Target, the small ribosomal subunit protein bS20 from Chelativorans sp.: MANTTSAKKAVRKIARRTAINKTRRSRVRTYVRKVEEAIASGDKGAAEAALKAAQPELMRAATRGVLHKNTAARKVSRLARRVKTLNA

Starting nanobody, numbered sequentially along the chain: EVQLLESGGGEVQPGGSLRLSCAASGFTISTYYMSWYRQAPGKQREWVSTISIRGITIYAESVKGRFTISRDNAKNTLYLQMSSLRAEDTAVYYCAKRDSYYEGGRERYSTYWGQGTLVTVKP

Predicted structure:
Amino acid sequence: MANTTSAKKAVRKIARRTAINKTRRSRVRTYVRKVEEAIASGDKGAAEAALKAAQPELMRAATRGVLHKNTAARKVSRLARRVKTLNA
Amino acid sequence: EVQLLESGGGEVQPGGSLRLSCAASGFTISTYYMSWYRQAPGKQREWVSTISIRGITIYAESVKGRFTISRDNAKNTLYLQMSSLRAEDTAVYYCAKRDSYYEGGRERYSTYWGQGTLVTVKP
Repeated sequence: MANTTSAKKAVRKIARRTAINKTRRSRVRTYVRKVEEAIASGDKGAAEAALKAAQPELMRAATRGVLHKNTAARKVSRLARRVKTLNA
Repeated sequence: EVQLLESGGGEVQPGGSLRLSCAASGFTISTYYMSWYRQAPGKQREWVSTISIRGITIYAESVKGRFTISRDNAKNTLYLQMSSLRAEDTAVYYCAKRDSYYEGGRERYSTYWGQGTLVTVKP
């Protein structure tokens, strides 16, 4: 069993890393929600603008390990298809 | 009857500010997606900003950080606060109500337009 000092240090490190990752995931969800709302509006200009902002955020999240690279790529691809087929 | 009446346009110096208003009647603005568009002489109408039913705001890159879309549900009025205005912002600004409906298994959209308000930013 790790000593009390070592265990306390490990707990603080995990808590800090968990908080950072929660913020990073929340940011990704906010950007994706903007794309979804823009698509729901039926406004292709809004949807294109929101997707343009969201793409680098999704790629950044994959780089940081918040999302798997394949998950980020699939999300971008699916959103782009919805934007492309939007009949503005 | 749906009506959208824009006001607040005018002449302003570069770097100046204006607040556009769009008074809506015949519907409740908080239950629809509302947008601002603009059209410069000889150019196509271009999207400026949208506010969603939930109040999420989205901006064209050319106006982001300078323009703010908002609404006052009690007055049933949409706003566009414009600041740091530039010559390229000169255009007729239109308020737009986006309406959607389901037809033949597909979601369709229609748009109601106001008559517009002219914004002129002097060179």

Every structure and every judgement of binding below came from computation rather than experiment.

## Trial 1: T50Y/I58A

The CDR2 mutations T50Y/I58A were predicted to be deleterious, and the starting design remained the template. Binder T50 had lain at the edge of contact with target S41, D43 and A46, while binder I58 had rested against target A38. The variant could not be placed reliably on the target. Tyrosine may have crowded the interface, or alanine may have removed useful nonpolar contact.

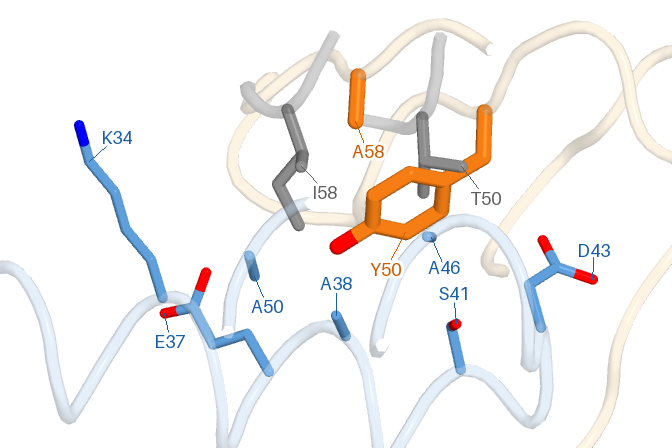
T50Y/I58A near target A38, S41, D43 and A46, with old side chains in gray, new ones in orange and target residues in blue. Only one of the repeated predictions is pictured each time, with dashes for its possible hydrogen bonds; the text follows the consensus of the predictions, so the two can differ.

## Trial 2: S52K

S52K, in CDR2, was predicted to diminish binding sharply. The serine had sat against target E37 and hydrogen-bonded to it. Although lysine could in principle pair with glutamate, no dependable binding mode emerged, suggesting that the site lacked room for a long side chain.

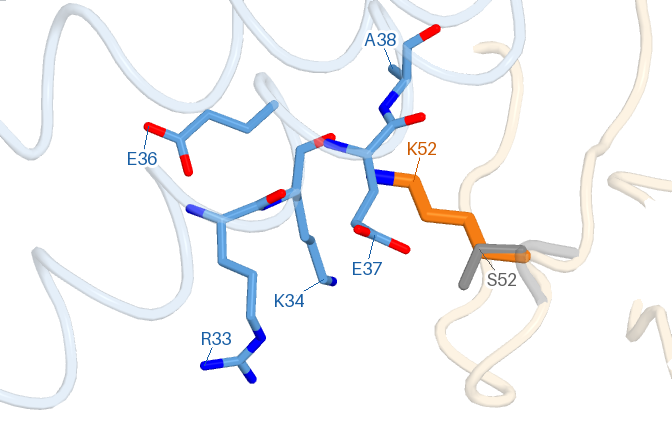
S52K overlaid on the template's pose, near target K34, E37 and A38.

## Trial 3: S100R/E107P

The CDR3 pair S100R/E107P was predicted to be beneficial and entered the template. Neither original residue had made consistent target contact. The new arginine reached target A40, whereas the proline stayed off the interface, and binder R98 shifted its packing from target G42 to D43. The longer reach, a stiffer loop or both could have accounted for the gain.

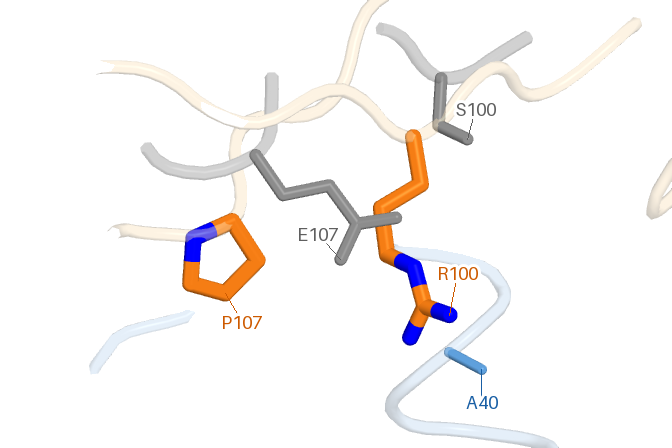
S100R/E107P with target A40.

## Trial 4: Y33R

In CDR1, Y33R was predicted to be damaging. The tyrosine had lain against target E37, A40 and S41. Arginine kept the A40 and S41 contacts and hydrogen-bonded to the A40 backbone, but it no longer packed against E37, and binder S52 lost its hydrogen bond to that glutamate. The new bond apparently did not make up for these losses.

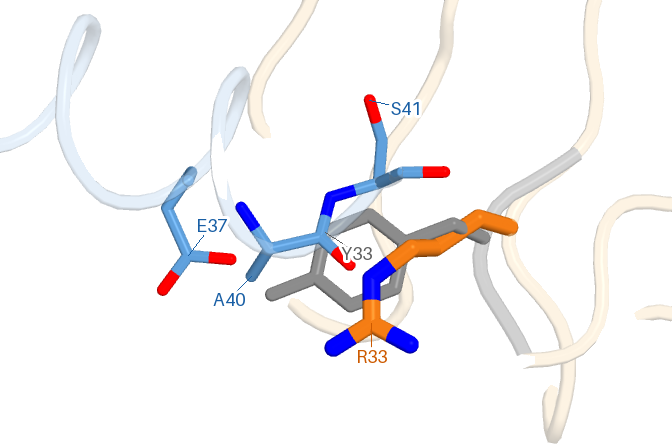
Y33R beside target E37, A40 and S41.

## Trial 5: S35N/I56D

S35N/I56D was predicted to be strongly deleterious. In the template, binder S35 hydrogen-bonded to target D43, and binder I56 packed against target R33, K34 and E37. The variant had no well-defined placement. Aspartate may have sacrificed that packing and repelled E37 despite the basic residues nearby, or asparagine may have fitted poorly beside D43.

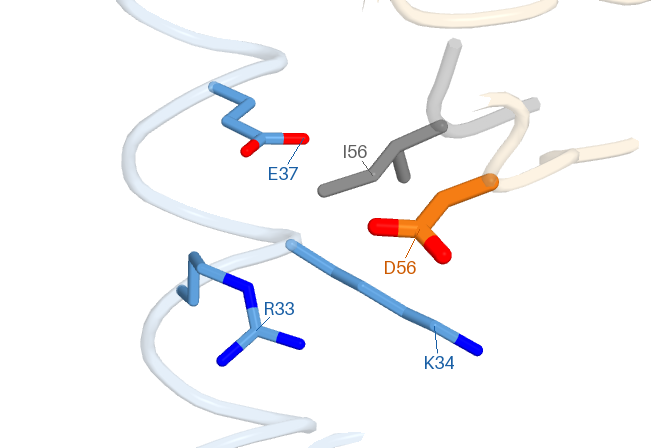
I56D beside target R33, K34 and E37.

## Trial 6: Y33L

A large loss of binding was predicted for Y33L. The tyrosine had covered target E37, A40 and S41, and with leucine in its place the complex could not be modelled with confidence. Hydrophobicity alone therefore seemed insufficient at this position.

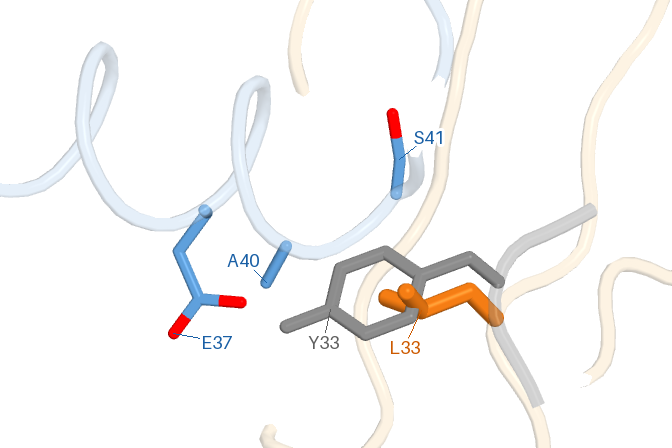
Y33L with target E37, A40 and S41.

## Trial 7: S35V

The CDR1 mutation S35V was predicted to be neutral and was not carried forward. Valine only grazed target D43, to which serine had hydrogen-bonded. Also lost were binder W47's packing on target D43, binder R100's on target A40, and binder Y109's bond to the target I39 backbone. The contacts did not explain why these losses were tolerated.

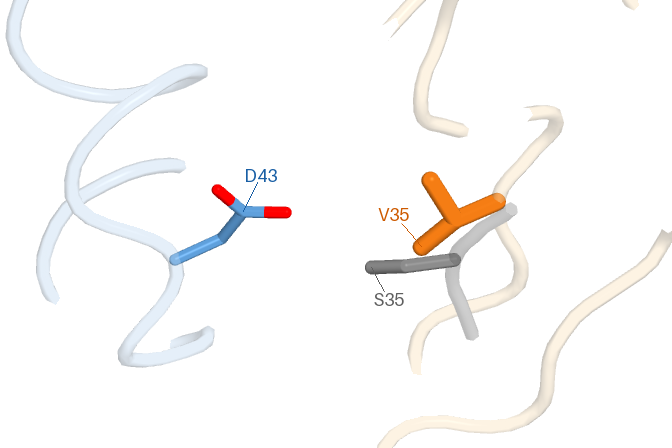
S35V next to target D43.

## Trial 8: R98F/Y109G

Together, the CDR3 mutations R98F/Y109G were predicted to be severely damaging. Binder R98 had formed a salt bridge with target D43 and hydrogen bonds to the S41 and G42 backbone. Binder Y109 had bonded to the backbone of target I39 and packed against S41, G42 and L86. Neither replacement offered a hydrogen-bonding side chain, which may explain why no reliable complex was obtained.

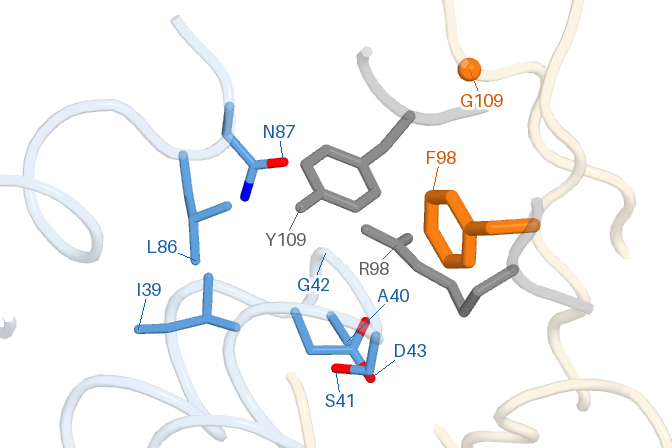
R98F/Y109G overlaid on the template's pose, near target I39 through D43 and L86.

## Trial 9: I58M/R98T

I58M/R98T was predicted to diminish binding greatly. Binder I58 had contacted target A38 and A46, and binder R98 had engaged target S41 through D43. The variant's position on the target was uncertain. Short, uncharged threonine could not reproduce the salt bridge, and flexible methionine may have packed less well, but this trial did not separate the two effects.

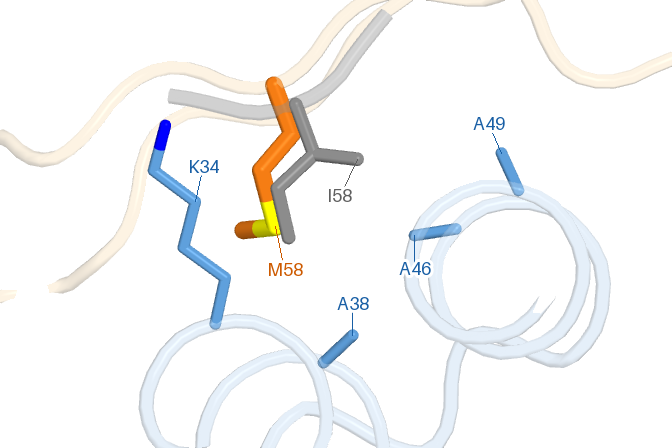
I58M near target K34, A38, A46 and A49.

## Trial 10: S35G/R100P

The combination S35G/R100P was predicted to be deleterious. Glycine gave up the hydrogen bond to target D43, and proline gave up the contact with target A40. Binder Y109 moved its backbone hydrogen bond from target I39 to A40 and gained packing there. Because S35V had tolerated similar losses, altered backbone flexibility may have contributed here.

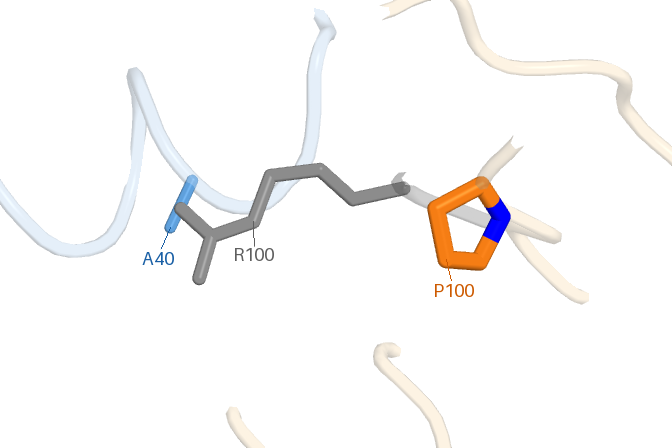
R100P with target A40.

## Trial 11: R54N/T57D

In CDR2, R54N/T57D was predicted to be tolerated without benefit, so the template was unchanged. Binder R54 had been close to the like-charged target R33, whereas asparagine hydrogen-bonded to target E37. Binder position 57 only brushed target K34 with either residue, and binder R100 lost its contact with target A40. Gains and losses may have cancelled.

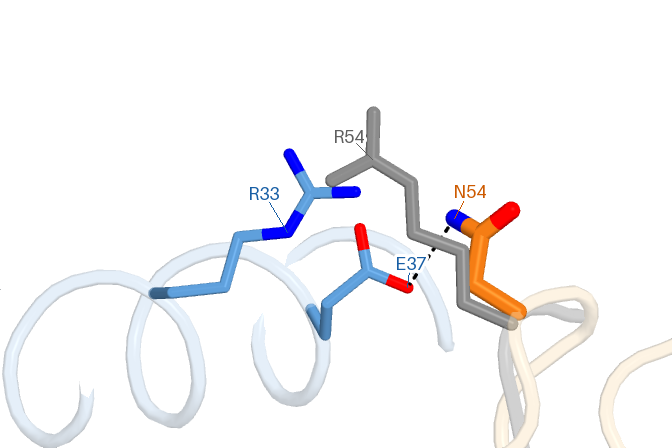
R54N near target R33 and E37.

## Trial 12: Y33K/Y59M

Y33K/Y59M was predicted to be highly damaging. No convincing binding mode remained. Binder Y59 had made only marginal contact with target A49, so losing binder Y33 from target E37, A40 and S41 was the likelier cause, although neither mutation was tested alone.

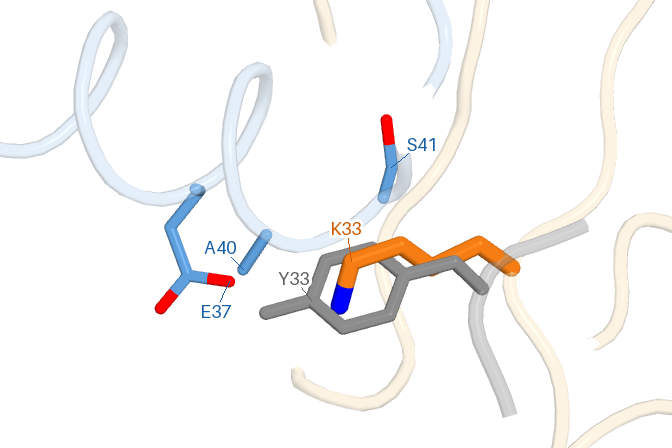
Y33K beside target E37, A40 and S41.

## Trial 13: Y33Q

The single mutation Y33Q was predicted to be strongly deleterious. Without the ring against target E37, A40 and S41, the binder's placement became unreliable. Arginine, leucine and glutamine had now each fallen short of tyrosine, suggesting that this end of the target helix favored a broad, flat side chain.

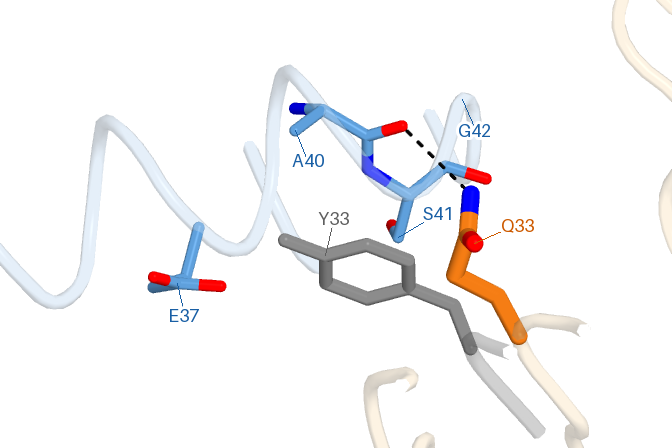
Y33Q with target E37, A40, S41 and G42.

## Trial 14: R98E/R100P

For R98E/R100P, binding was predicted to diminish steeply. Glutamate put a negative charge where binder R98 had paired with target D43, and proline removed the side chain that had reached target A40. The complex was poorly defined, plausibly through charge repulsion, though proline may also have distorted CDR3.

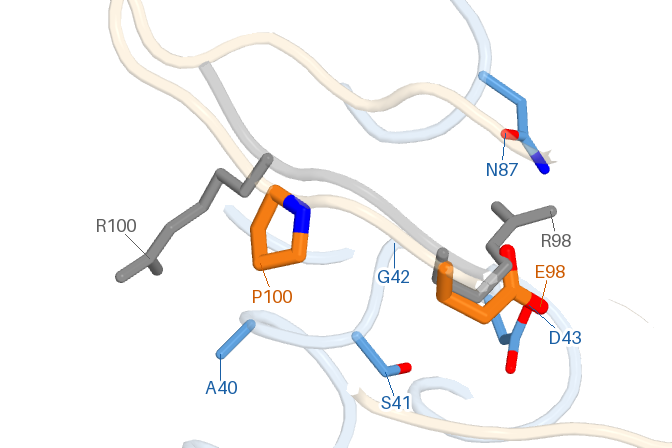
R98E/R100P overlaid on the template's pose, near target A40 through D43.

## Trial 15: R98T

On its own, R98T was predicted to be damaging. Threonine merely skimmed target S41, losing the salt bridge to target D43 and the backbone bonds to S41 and G42. This isolated the value of the arginine. The penalty was smaller than for I58M/R98T, implying that methionine had added to the harm in that pair.

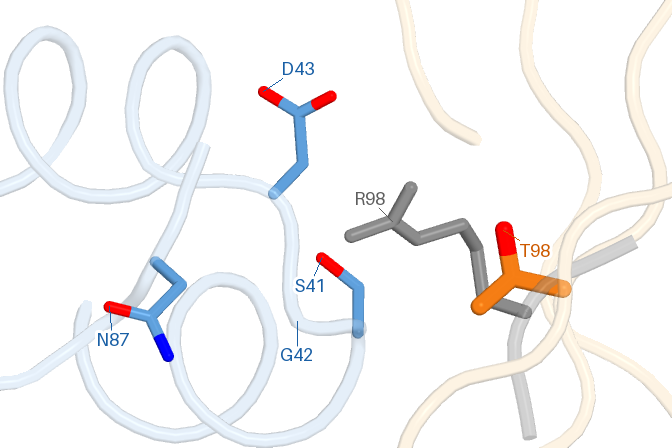
R98T beside target S41, G42 and D43.

## Trial 16: T111I

The CDR3 mutation T111I was predicted to boost binding and joined the template. Neither threonine nor isoleucine touched the target consistently, so the contacts did not explain the gain. An indirect effect on loop shape was possible.

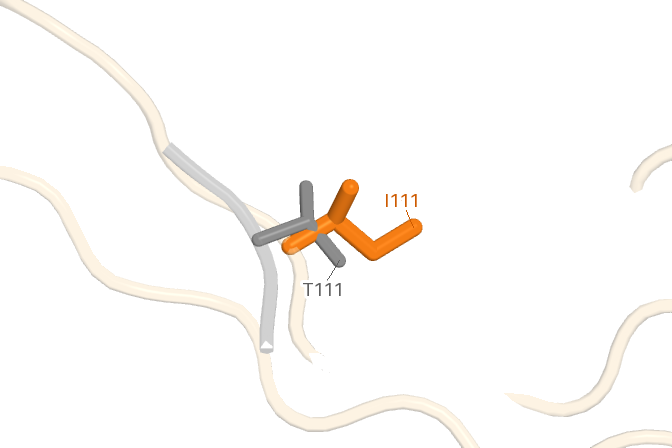
T111I, with no target residue close enough to be shown.

## Trial 17: T57E/R98Y

T57E/R98Y was predicted to be severely deleterious. Binder T57 had scarcely met target K34, whereas binder R98 had bonded to the target G42 backbone and paired with D43. The variant could not be positioned with confidence. Loss of the arginine was the more plausible cause, given R98T, but the added glutamate could not be excluded.

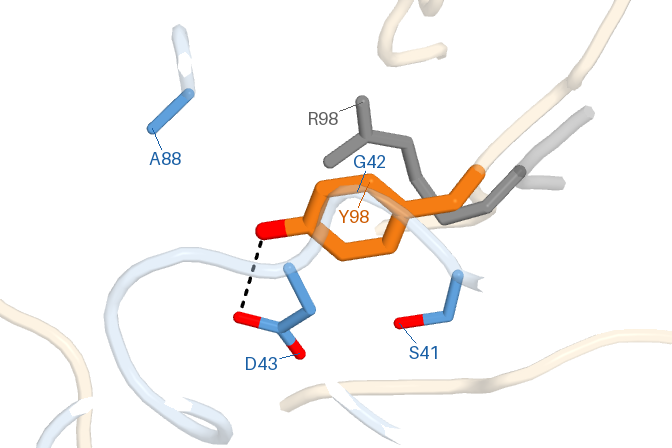
R98Y near target S41, G42 and D43.

## Trial 18: I58F/R108Y

I58F/R108Y was predicted to be advantageous and was retained. Phenylalanine kept isoleucine's contacts with target A38 and A46 and extended them to K34 and A50, although binder S52 and I56 stopped packing against target E37. Binder position 108 made no consistent target contact before or after. Broader coverage of the alanine-rich surface offered a likely explanation, but the mutations were not tested separately.

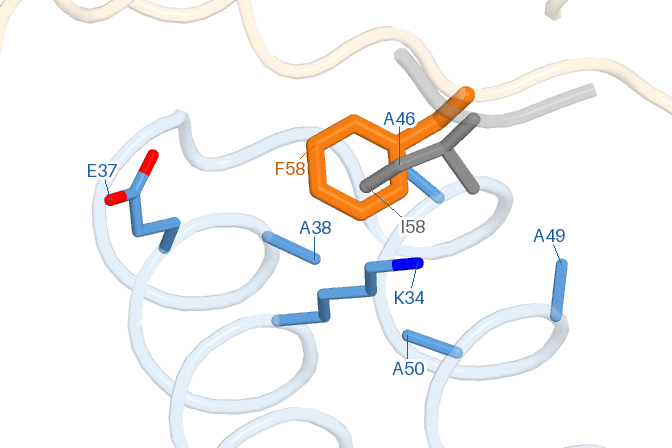
I58F among target K34, A38, A46 and A50.

## Final design and target preferences

The best design carried I58F/S100R/E107P/R108Y/T111I. Its interface was modelled with confidence, and it was predicted to bind far better than the starting nanobody.

Final sequence: EVQLLESGGGEVQPGGSLRLSCAASGFTISTYYMSWYRQAPGKQREWVSTISIRGITFYAESVKGRFTISRDNAKNTLYLQMSSLRAEDTAVYYCAKRDRYYEGGRPYYSIYWGQGTLVTVKP

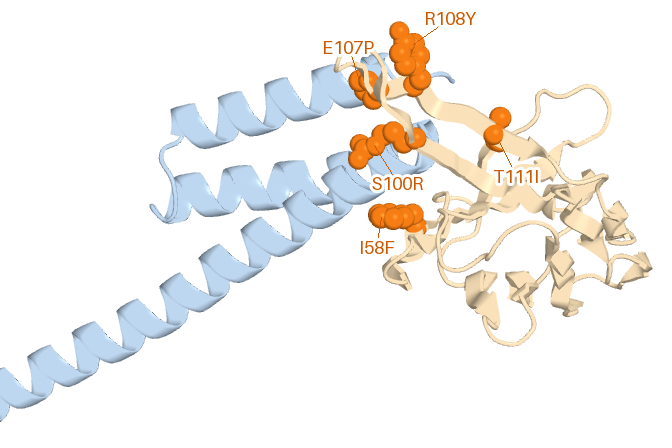
The final complex, with the target in pale blue, the binder in pale orange and side chains that differ from the start as orange spheres.

The predictions favored a binder that gripped the target's G42–D43 loop with polar groups and covered the flanking helices with aromatic rings. Binder R98 supplied a long, positive side chain for target D43 and the adjacent backbone. The hydroxyls of binder S35, Y37 and T50 also bonded to D43, although valine was tolerated at position 35. Target E37 was met by the small, polar binder S52 and by a salt bridge from binder R54, which appeared more replaceable.

Among the binder's aromatics, Y33 covered target A40 and S41, W47 lay over target D43, G45, A46 and A49, and F58 spanned target K34, A38, A46 and A50. Binder Y109 bonded to the target I39 backbone and, like binder R100, packed against target A40. Binder P107, Y108 and I111 came with predicted gains but had no steady contacts.

The predictions disfavored non-aromatic replacements at binder position 33, lysine at 52 and every tested replacement of R98. On weaker evidence from paired mutations, they also argued against bulk at 50, aspartate at 56, alanine or methionine at 58, proline at 100 and glycine at 109.